Interviewer: The target is the Iron Transport-associated domain protein from the Bacillus cereus group.

Target sequence: GSHMASDPKNLKDGQYDIAFKVLKDKTEEISMMNQYVVSPARLTVKDGKKYIAMTLKNSEWITKFQTEKNGGFADAKVVSEDKAANTRVVEFEANDLFAKLNAKVKVDIDSMNYHHFYDVQIQFDPTKI

Starting minibinder: MDFKEKRKVFRDTLEIVATLKDDNPEFREFIKENAEKLKSEDSKERVAEILMEQFEKFLKENF

Predicted complex (target, then binder):
């Protein structure tokens, strides 16, 4: 493997930026969700585990972000919010940066009584860490 | 049905559609293609219903 700091198969503990895109479930098509995330995300590697911190825009409407974990879906941890900017940062584990990560997005717009989950997949680009 | 509630839903729907049009060129084109249907409506309640239907369809097709 590479001895450079950014070898994606042998990342040392630390923090990195990682590009990604959000795809419509089970396709190679860009999901509209891609307009409501900020790329790159922050990747934290600690004790052999990889955590992604991702900024979500339109936080008032996009009220849940869940990722697949242990055969189910779990809410990503909210690690910060900025109500003035209508954003929040969520953190989730991403064990294999070379595989698509299944996720769910909840859209809630209470004034319209609109509530719906959408399936998406996150595709990372670990070759450009 | 409460008249004040209907007016609030209409205004909220228009604000959301306007925000999405500003942020999403694909939605802007989608709404433009349907604009003629809205021009023939003389009821704010019916306009809000059509806009909500278009909003839901757009989201389902693009997420």

All structures and outcomes here are model predictions, untested by experiment. What does V9->S do to the binder?

Designer: It is predicted to be neutral. V9, on helix 1, only grazes the target's S111, and serine makes no lasting contact, so little seems at stake. The starting design remains the running best.

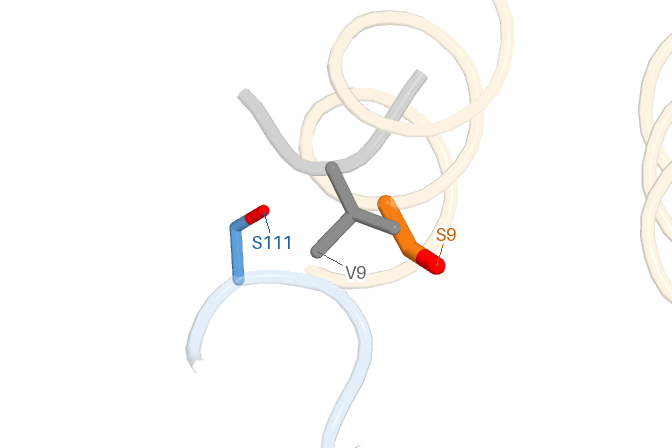
V9->S near the target's S111, with the old side chain gray, the new one orange and target residues blue. Only one of the repeated predictions is pictured each time, with dashes for its possible hydrogen bonds; some don't hold up in repeat predictions, and the text doesn't count them.

Interviewer: And E56->M/F58->D/F63->H?

Designer: The calculation disfavors it. In the running best, helix 3 lays E56 against the target's Y114 and F58 against its M32, while the terminal F63 nestles among its M32, M33, V107 and Y118. The variant cannot be placed reliably, perhaps because polar groups replace greasy rings.

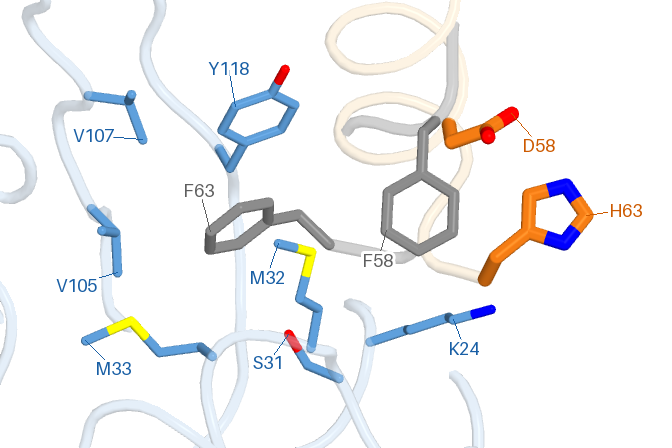
F63->H and F58->D, overlaid on the earlier pose, by the target's M32, M33, V107 and Y118.

Interviewer: What about D12->Q/F63->Y?

Designer: It comes out behind in the prediction, with an uncertain pose. D12 normally rests against the target's S111. Tyrosine's hydroxyl may suit the oily site around F63 poorly, but either swap could be responsible.

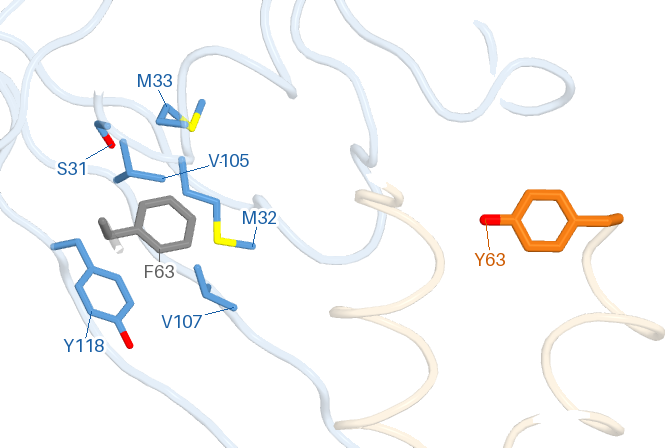
F63->Y, overlaid on the earlier pose, among the target's M32, M33, V107 and Y118.

Interviewer: How does E56->K/F58->E/L59->K fare?

Designer: It is less likely to bind, by the model, and finds no convincing placement. L59 ordinarily touches the target's M32, Y114 and Y118. Putting charges at both 58 and 59 plausibly spoils the hydrophobic face of helix 3.

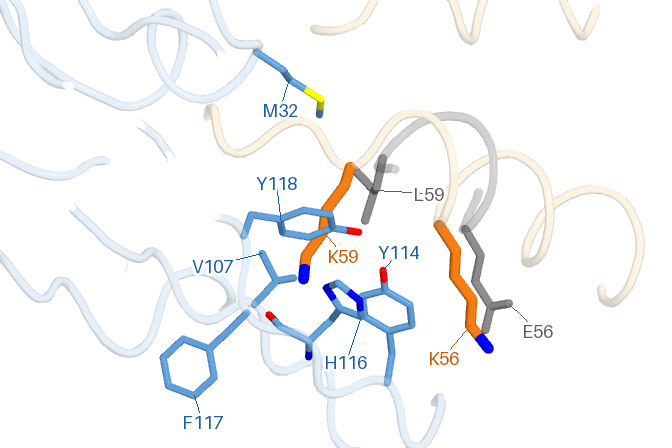
L59->K and E56->K, overlaid on the earlier pose, near the target's M32, Y114 and Y118.

Interviewer: And L59->N/E61->R/F63->W?

Designer: This is predicted to be deleterious, again without a dependable pose. E61 makes a backbone hydrogen bond with the target's K24, which arginine could in principle keep. A polar residue at 59 or an oversized ring at 63 seems the likelier trouble.

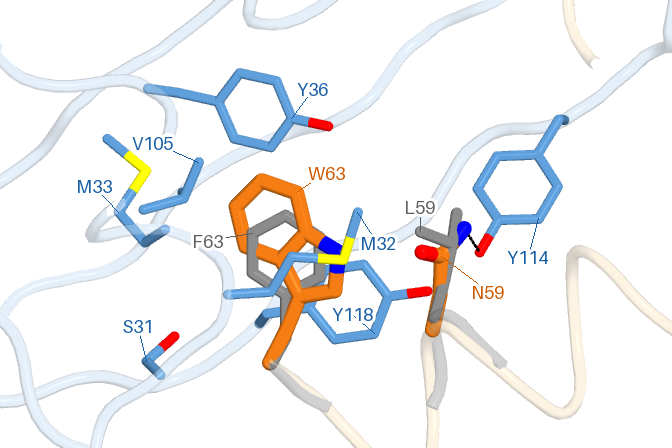
F63->W and L59->N with the target's M32, M33, Y114 and Y118.

Interviewer: What happens with I16->V?

Designer: The calculation favors it strongly, and it becomes the running best. On helix 1, valine touches the same target residues as isoleucine: W61, I109 and M112. The contacts don't explain the gain, though a side chain one carbon smaller may let the helix settle more comfortably.

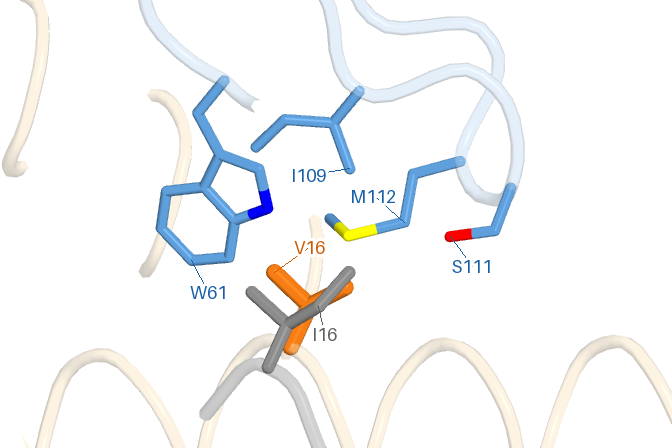
I16->V against the target's W61, I109, S111 and M112.

Interviewer: And V9->L/M52->R/L59->F on top of that?

Designer: It comes out ahead in the prediction, and these swaps are carried forward. R52 keeps methionine's contact with the target's M112 and adds hydrogen bonds to the backbone of S111 and M112. F59 retains the target's M32 and Y114 and also reaches V107, perhaps filling that hydrophobic patch better. Position 9 still has no stable partner. The binder's T13 now meets the target's M112, while its N24 loses a hydrogen bond to the target's Q35. No single swap can take the credit.

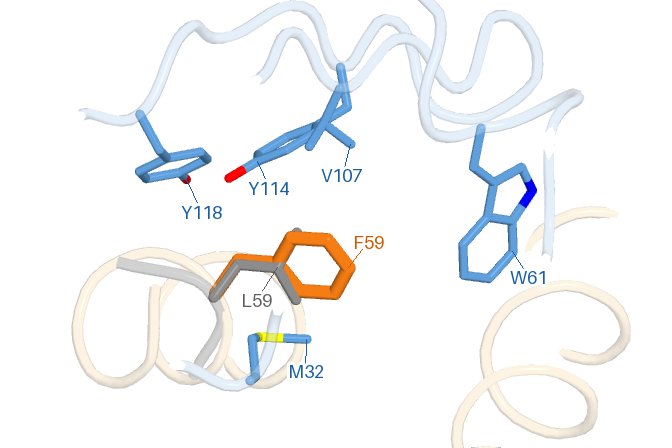
L59->F among the target's M32, W61, V107, Y114 and Y118.

Interviewer: What about F55->Y/E61->D?

Designer: The pair is predicted to be beneficial and gives the new running best. Y55, on helix 3, keeps the target's M112 but gives up its I109 and Y114, while D61 preserves the backbone bond to its K24. Elsewhere, the binder's D23 and N24 gain hydrogen bonds to the target's Y36. L9 reaches the target's M112 as V16 leaves it, and R52 loses its backbone bonds. The binder may be seated differently, through either swap.

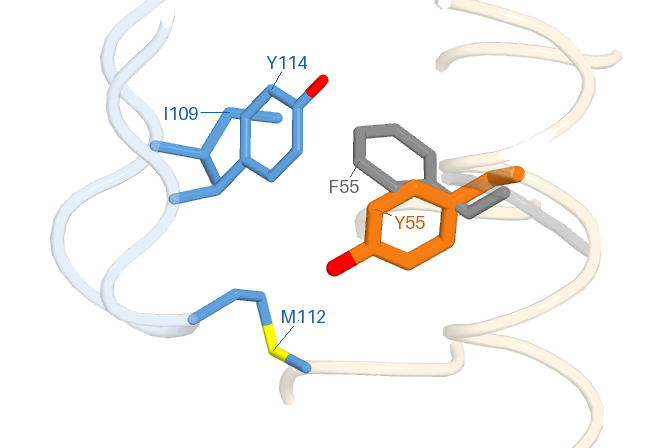
F55->Y beside the target's I109, M112 and Y114.

Interviewer: Then T13->I?

Designer: It is disfavored by the calculation. Both side chains lean on the target's M112 from helix 1, but with isoleucine, L9 loses that contact and R52 regains a backbone bond there. The extra bulk may disturb the fit around the methionine.

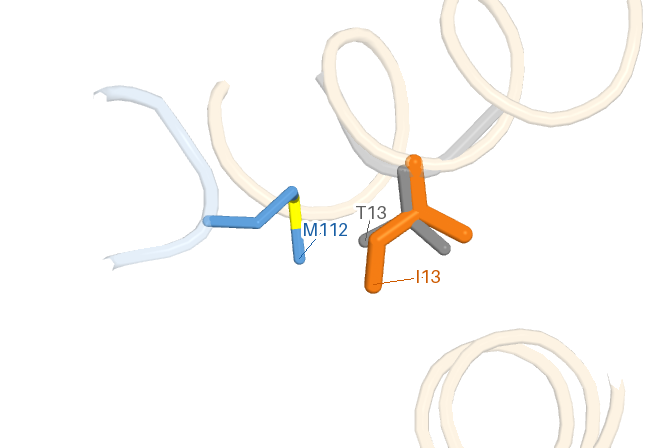
T13->I next to the target's M112.

Interviewer: What does N62->Y do?

Designer: It is much less likely to bind, by the model. At the end of helix 3, tyrosine keeps asparagine's packing and backbone hydrogen bond with the target's M32. The changes lie on helix 1: V16 loses the target's I109, T19 its W61, and D12 its S111. New contacts, including a salt bridge from K8 to the target's E60, apparently don't compensate. The large ring may shift the whole binder.

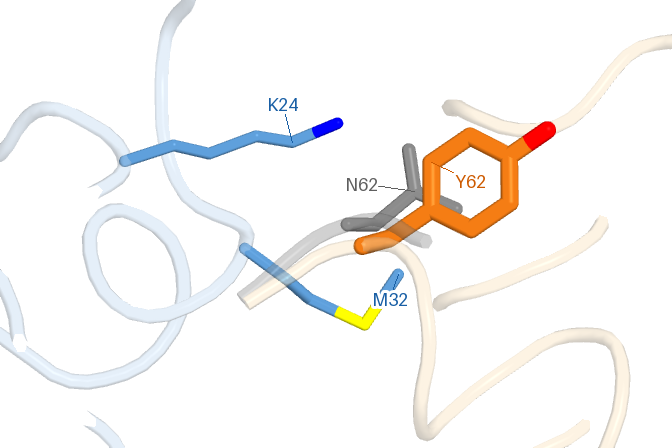
N62->Y near the target's K24 and M32.

Interviewer: And Y55->T?

Designer: It is predicted to be deleterious. Threonine still touches the target's M112, and V16 regains it, but L9 and T13 lose it, and D23 loses its hydrogen bond to the target's Y36. The ring may act as a spacer that positions helix 1.

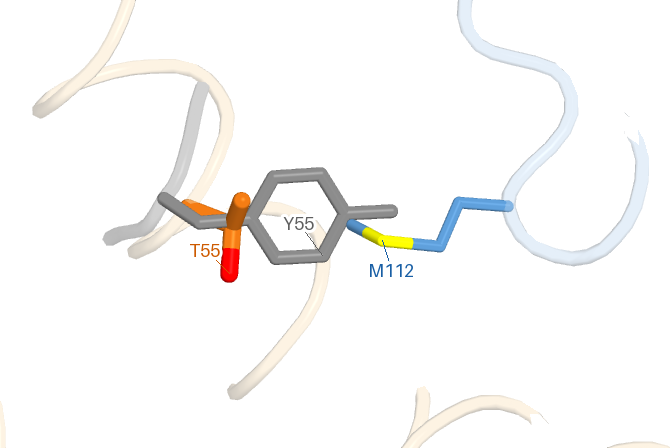
Y55->T beside the target's M112.

Interviewer: How about E15->K?

Designer: The prediction is essentially unchanged, so the running best stays. Neither side chain at this helix 1 position holds a contact with the target, which probably explains why reversing the charge is tolerated.

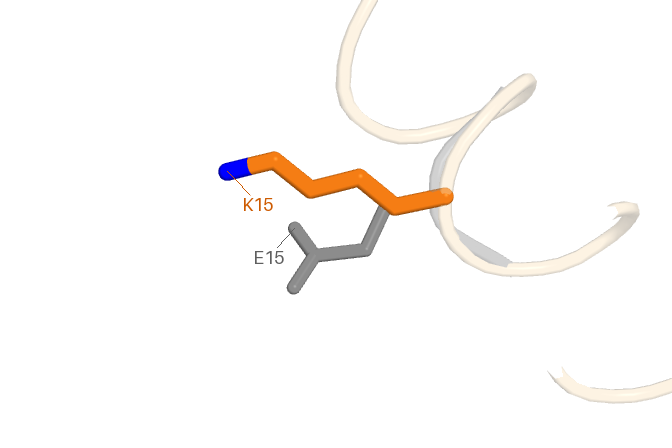
E15->K, with no target residue near enough to draw.

Interviewer: And T19->D/A48->R/D61->K?

Designer: It comes out far behind in the prediction. Position 19 loses the target's W61, as does V16, and a carboxylate is plausibly a poor partner for that ring. K61 keeps the backbone bond to the target's K24. R48, on helix 3, reaches the target's M112, which alanine did not. L51 and R52 also gain contacts there while L9 and T13 lose theirs, suggesting a tilt away from helix 1.

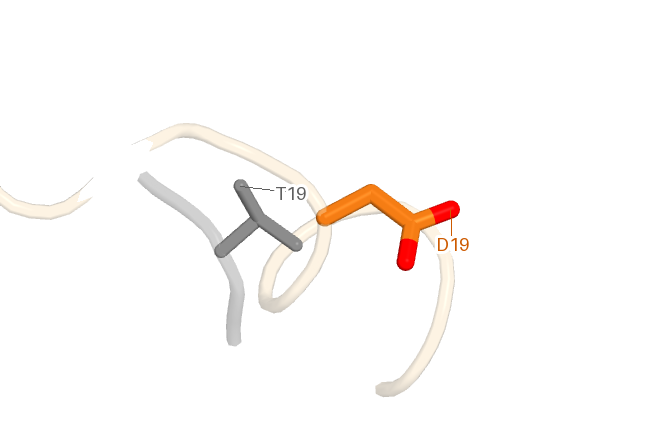
T19->D, with the old binder overlaid on the new pose and no target residue near enough to draw.

Interviewer: What about A48->R/N62->Y?

Designer: The calculation strongly disfavors it. R48 adds a hydrogen bond to the backbone of the target's S111 and Y62 keeps the contacts with its M32, while L9 loses its M112. N62->Y alone already carries a large predicted cost, and arginine does not rescue it.

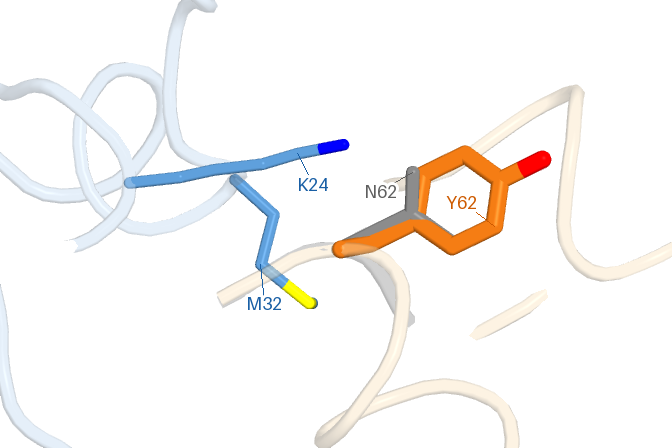
N62->Y by the target's K24 and M32.

Interviewer: And N24->D/A48->R?

Designer: This is predicted to be highly deleterious. The binder's loop residue 24 loses its hydrogen bond to the target's Y36, and neighboring D23 lets go too. Aspartate lacks asparagine's donor group and may repel D23. R48 merely brushes the target's S111 and M112. L51, R52 and Y55 gain contacts, while T13 loses the target's M112. The swaps' effects can't be separated.

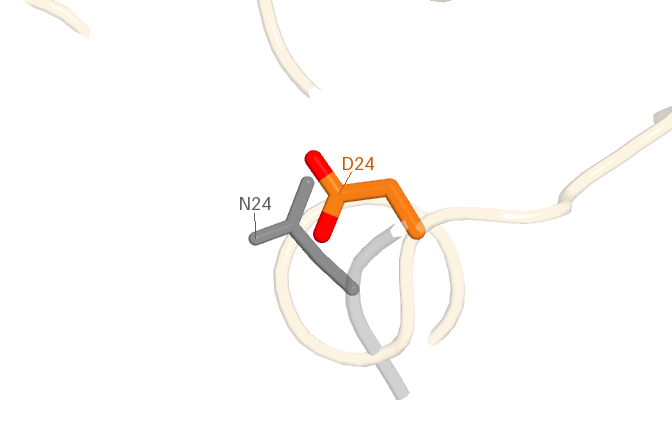
N24->D, with the old binder overlaid on the new pose and no target residue near enough to draw.

Interviewer: How does T19->D/D23->K/Y55->T do?

Designer: By the model, it is far less likely to bind. D19 stays against the target's W61 here, but K23 trades aspartate's packing and hydrogen bond with the target's Y36 for a bond to its N58. As with Y55->T alone, V16 replaces L9 and T13 on the target's M112. The swaps at 19 and 23 probably add to that cost.

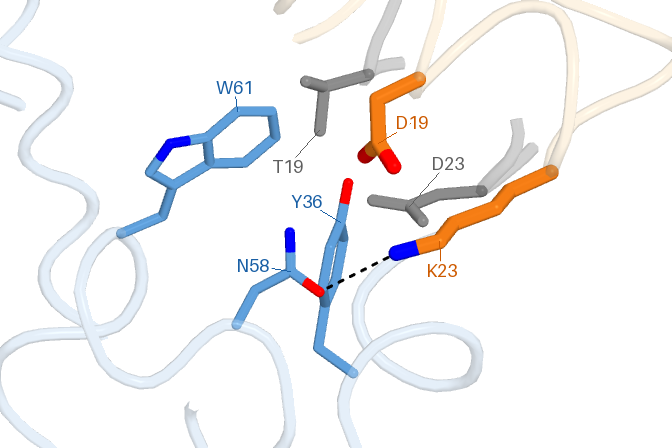
D23->K and T19->D near the target's Y36, N58 and W61.

Interviewer: And Y55->S/K60->S/D61->E?

Designer: It comes out behind in the prediction. S55 scarcely reaches the target's M112, and again V16 replaces L9 and T13 there. Position 60 only skims the target's Y118 either way, and E61 keeps the backbone bond to its K24. The resemblance to Y55->T points to the missing ring.

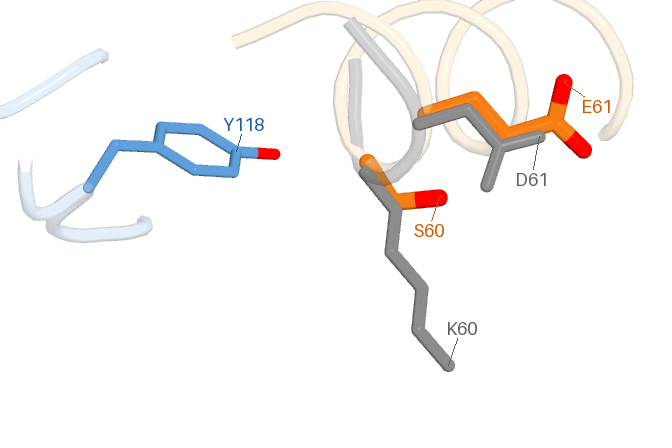
D61->E and K60->S with the target's Y118.

Interviewer: What about N24->D/Y55->V/F58->L?

Designer: It is heavily disfavored by the calculation. The smaller V55 and L58 still touch the target's M112 and M32 respectively, but D24 loses the bond to its Y36. Helix 1 appears to slip: T13 leaves the target's M112 and V16 its I109, while K8 forms a salt bridge with its E60. Any of the swaps may contribute.

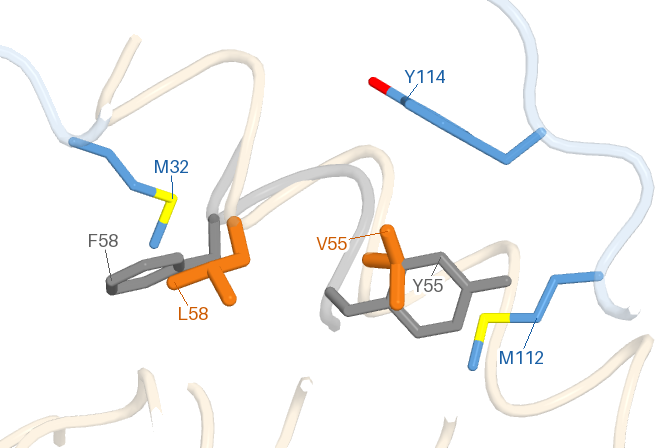
Y55->V and F58->L against the target's M32, M112 and Y114.

Interviewer: And V16->N/L20->I?

Designer: It is predicted to be strongly deleterious. N16 gives up valine's packing on the target's W61 and I109 and only grazes its S111. I20 keeps leucine's contact with the target's W61 and adds its I109, and helix 3 gains contacts, but L9, D12 and T13 all lose their partners. A polar amide on this hydrophobic patch is the likelier cause, though it isn't isolated.

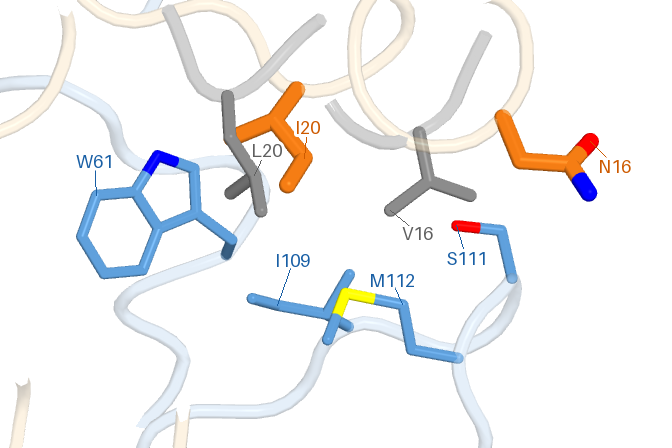
L20->I and V16->N, with the old binder overlaid on the new pose, near the target's W61, I109, S111 and M112.

Interviewer: Which design is best overall?

Designer: The one carrying V9->L/I16->V/M52->R/F55->Y/L59->F/E61->D. It comes out far ahead of the start in the prediction, with a confidently modelled interface.

Final sequence: MDFKEKRKLFRDTLEVVATLKDDNPEFREFIKENAEKLKSEDSKERVAEILREQYEKFFKDNF

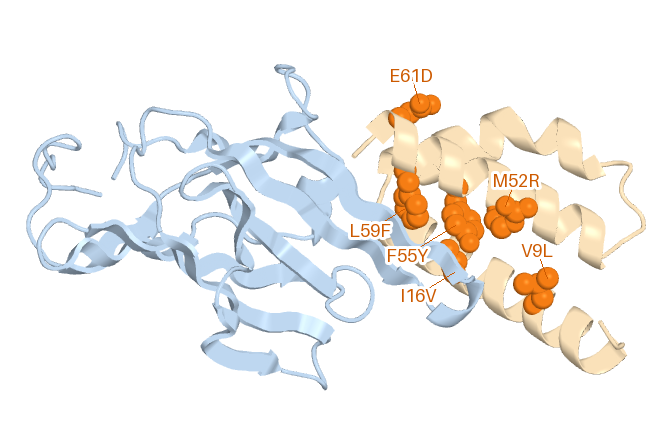
The final complex, with the target pale blue, the binder pale orange and side chains that differ from the start as orange spheres.

Interviewer: So what does this target want from a binder?

Designer: The predictions favor hydrophobic packing from helices 1 and 3, edged by hydrogen bonds. The binder's F58, F59 and F63 gather around the target's M32, with the latter two reaching its Y118, and E56 rests on its Y114. Backbone bonds from binder positions 61 to 63 secure that end, where asparagine is preferred to tyrosine at 62.

On helix 1, the predictions favor a small hydrophobic valine at 16, facing the target's W61 and I109, supported by T19 and L20. The target's M112 is best surrounded by L9, a modest T13, R52 and a ring at 55, while D23 and N24 hydrogen bond to its Y36.

They argue against extra bulk at 13 or 62 and against shrinking 55. Less certainly, since those swaps come in combinations, they discourage polar residues at 16, 58 or 59, aspartate at 19 or 24, arginine at 48, and replacing F63. An added hydrogen bond or salt bridge does not offset the predicted cost when helix 1 loses its packing.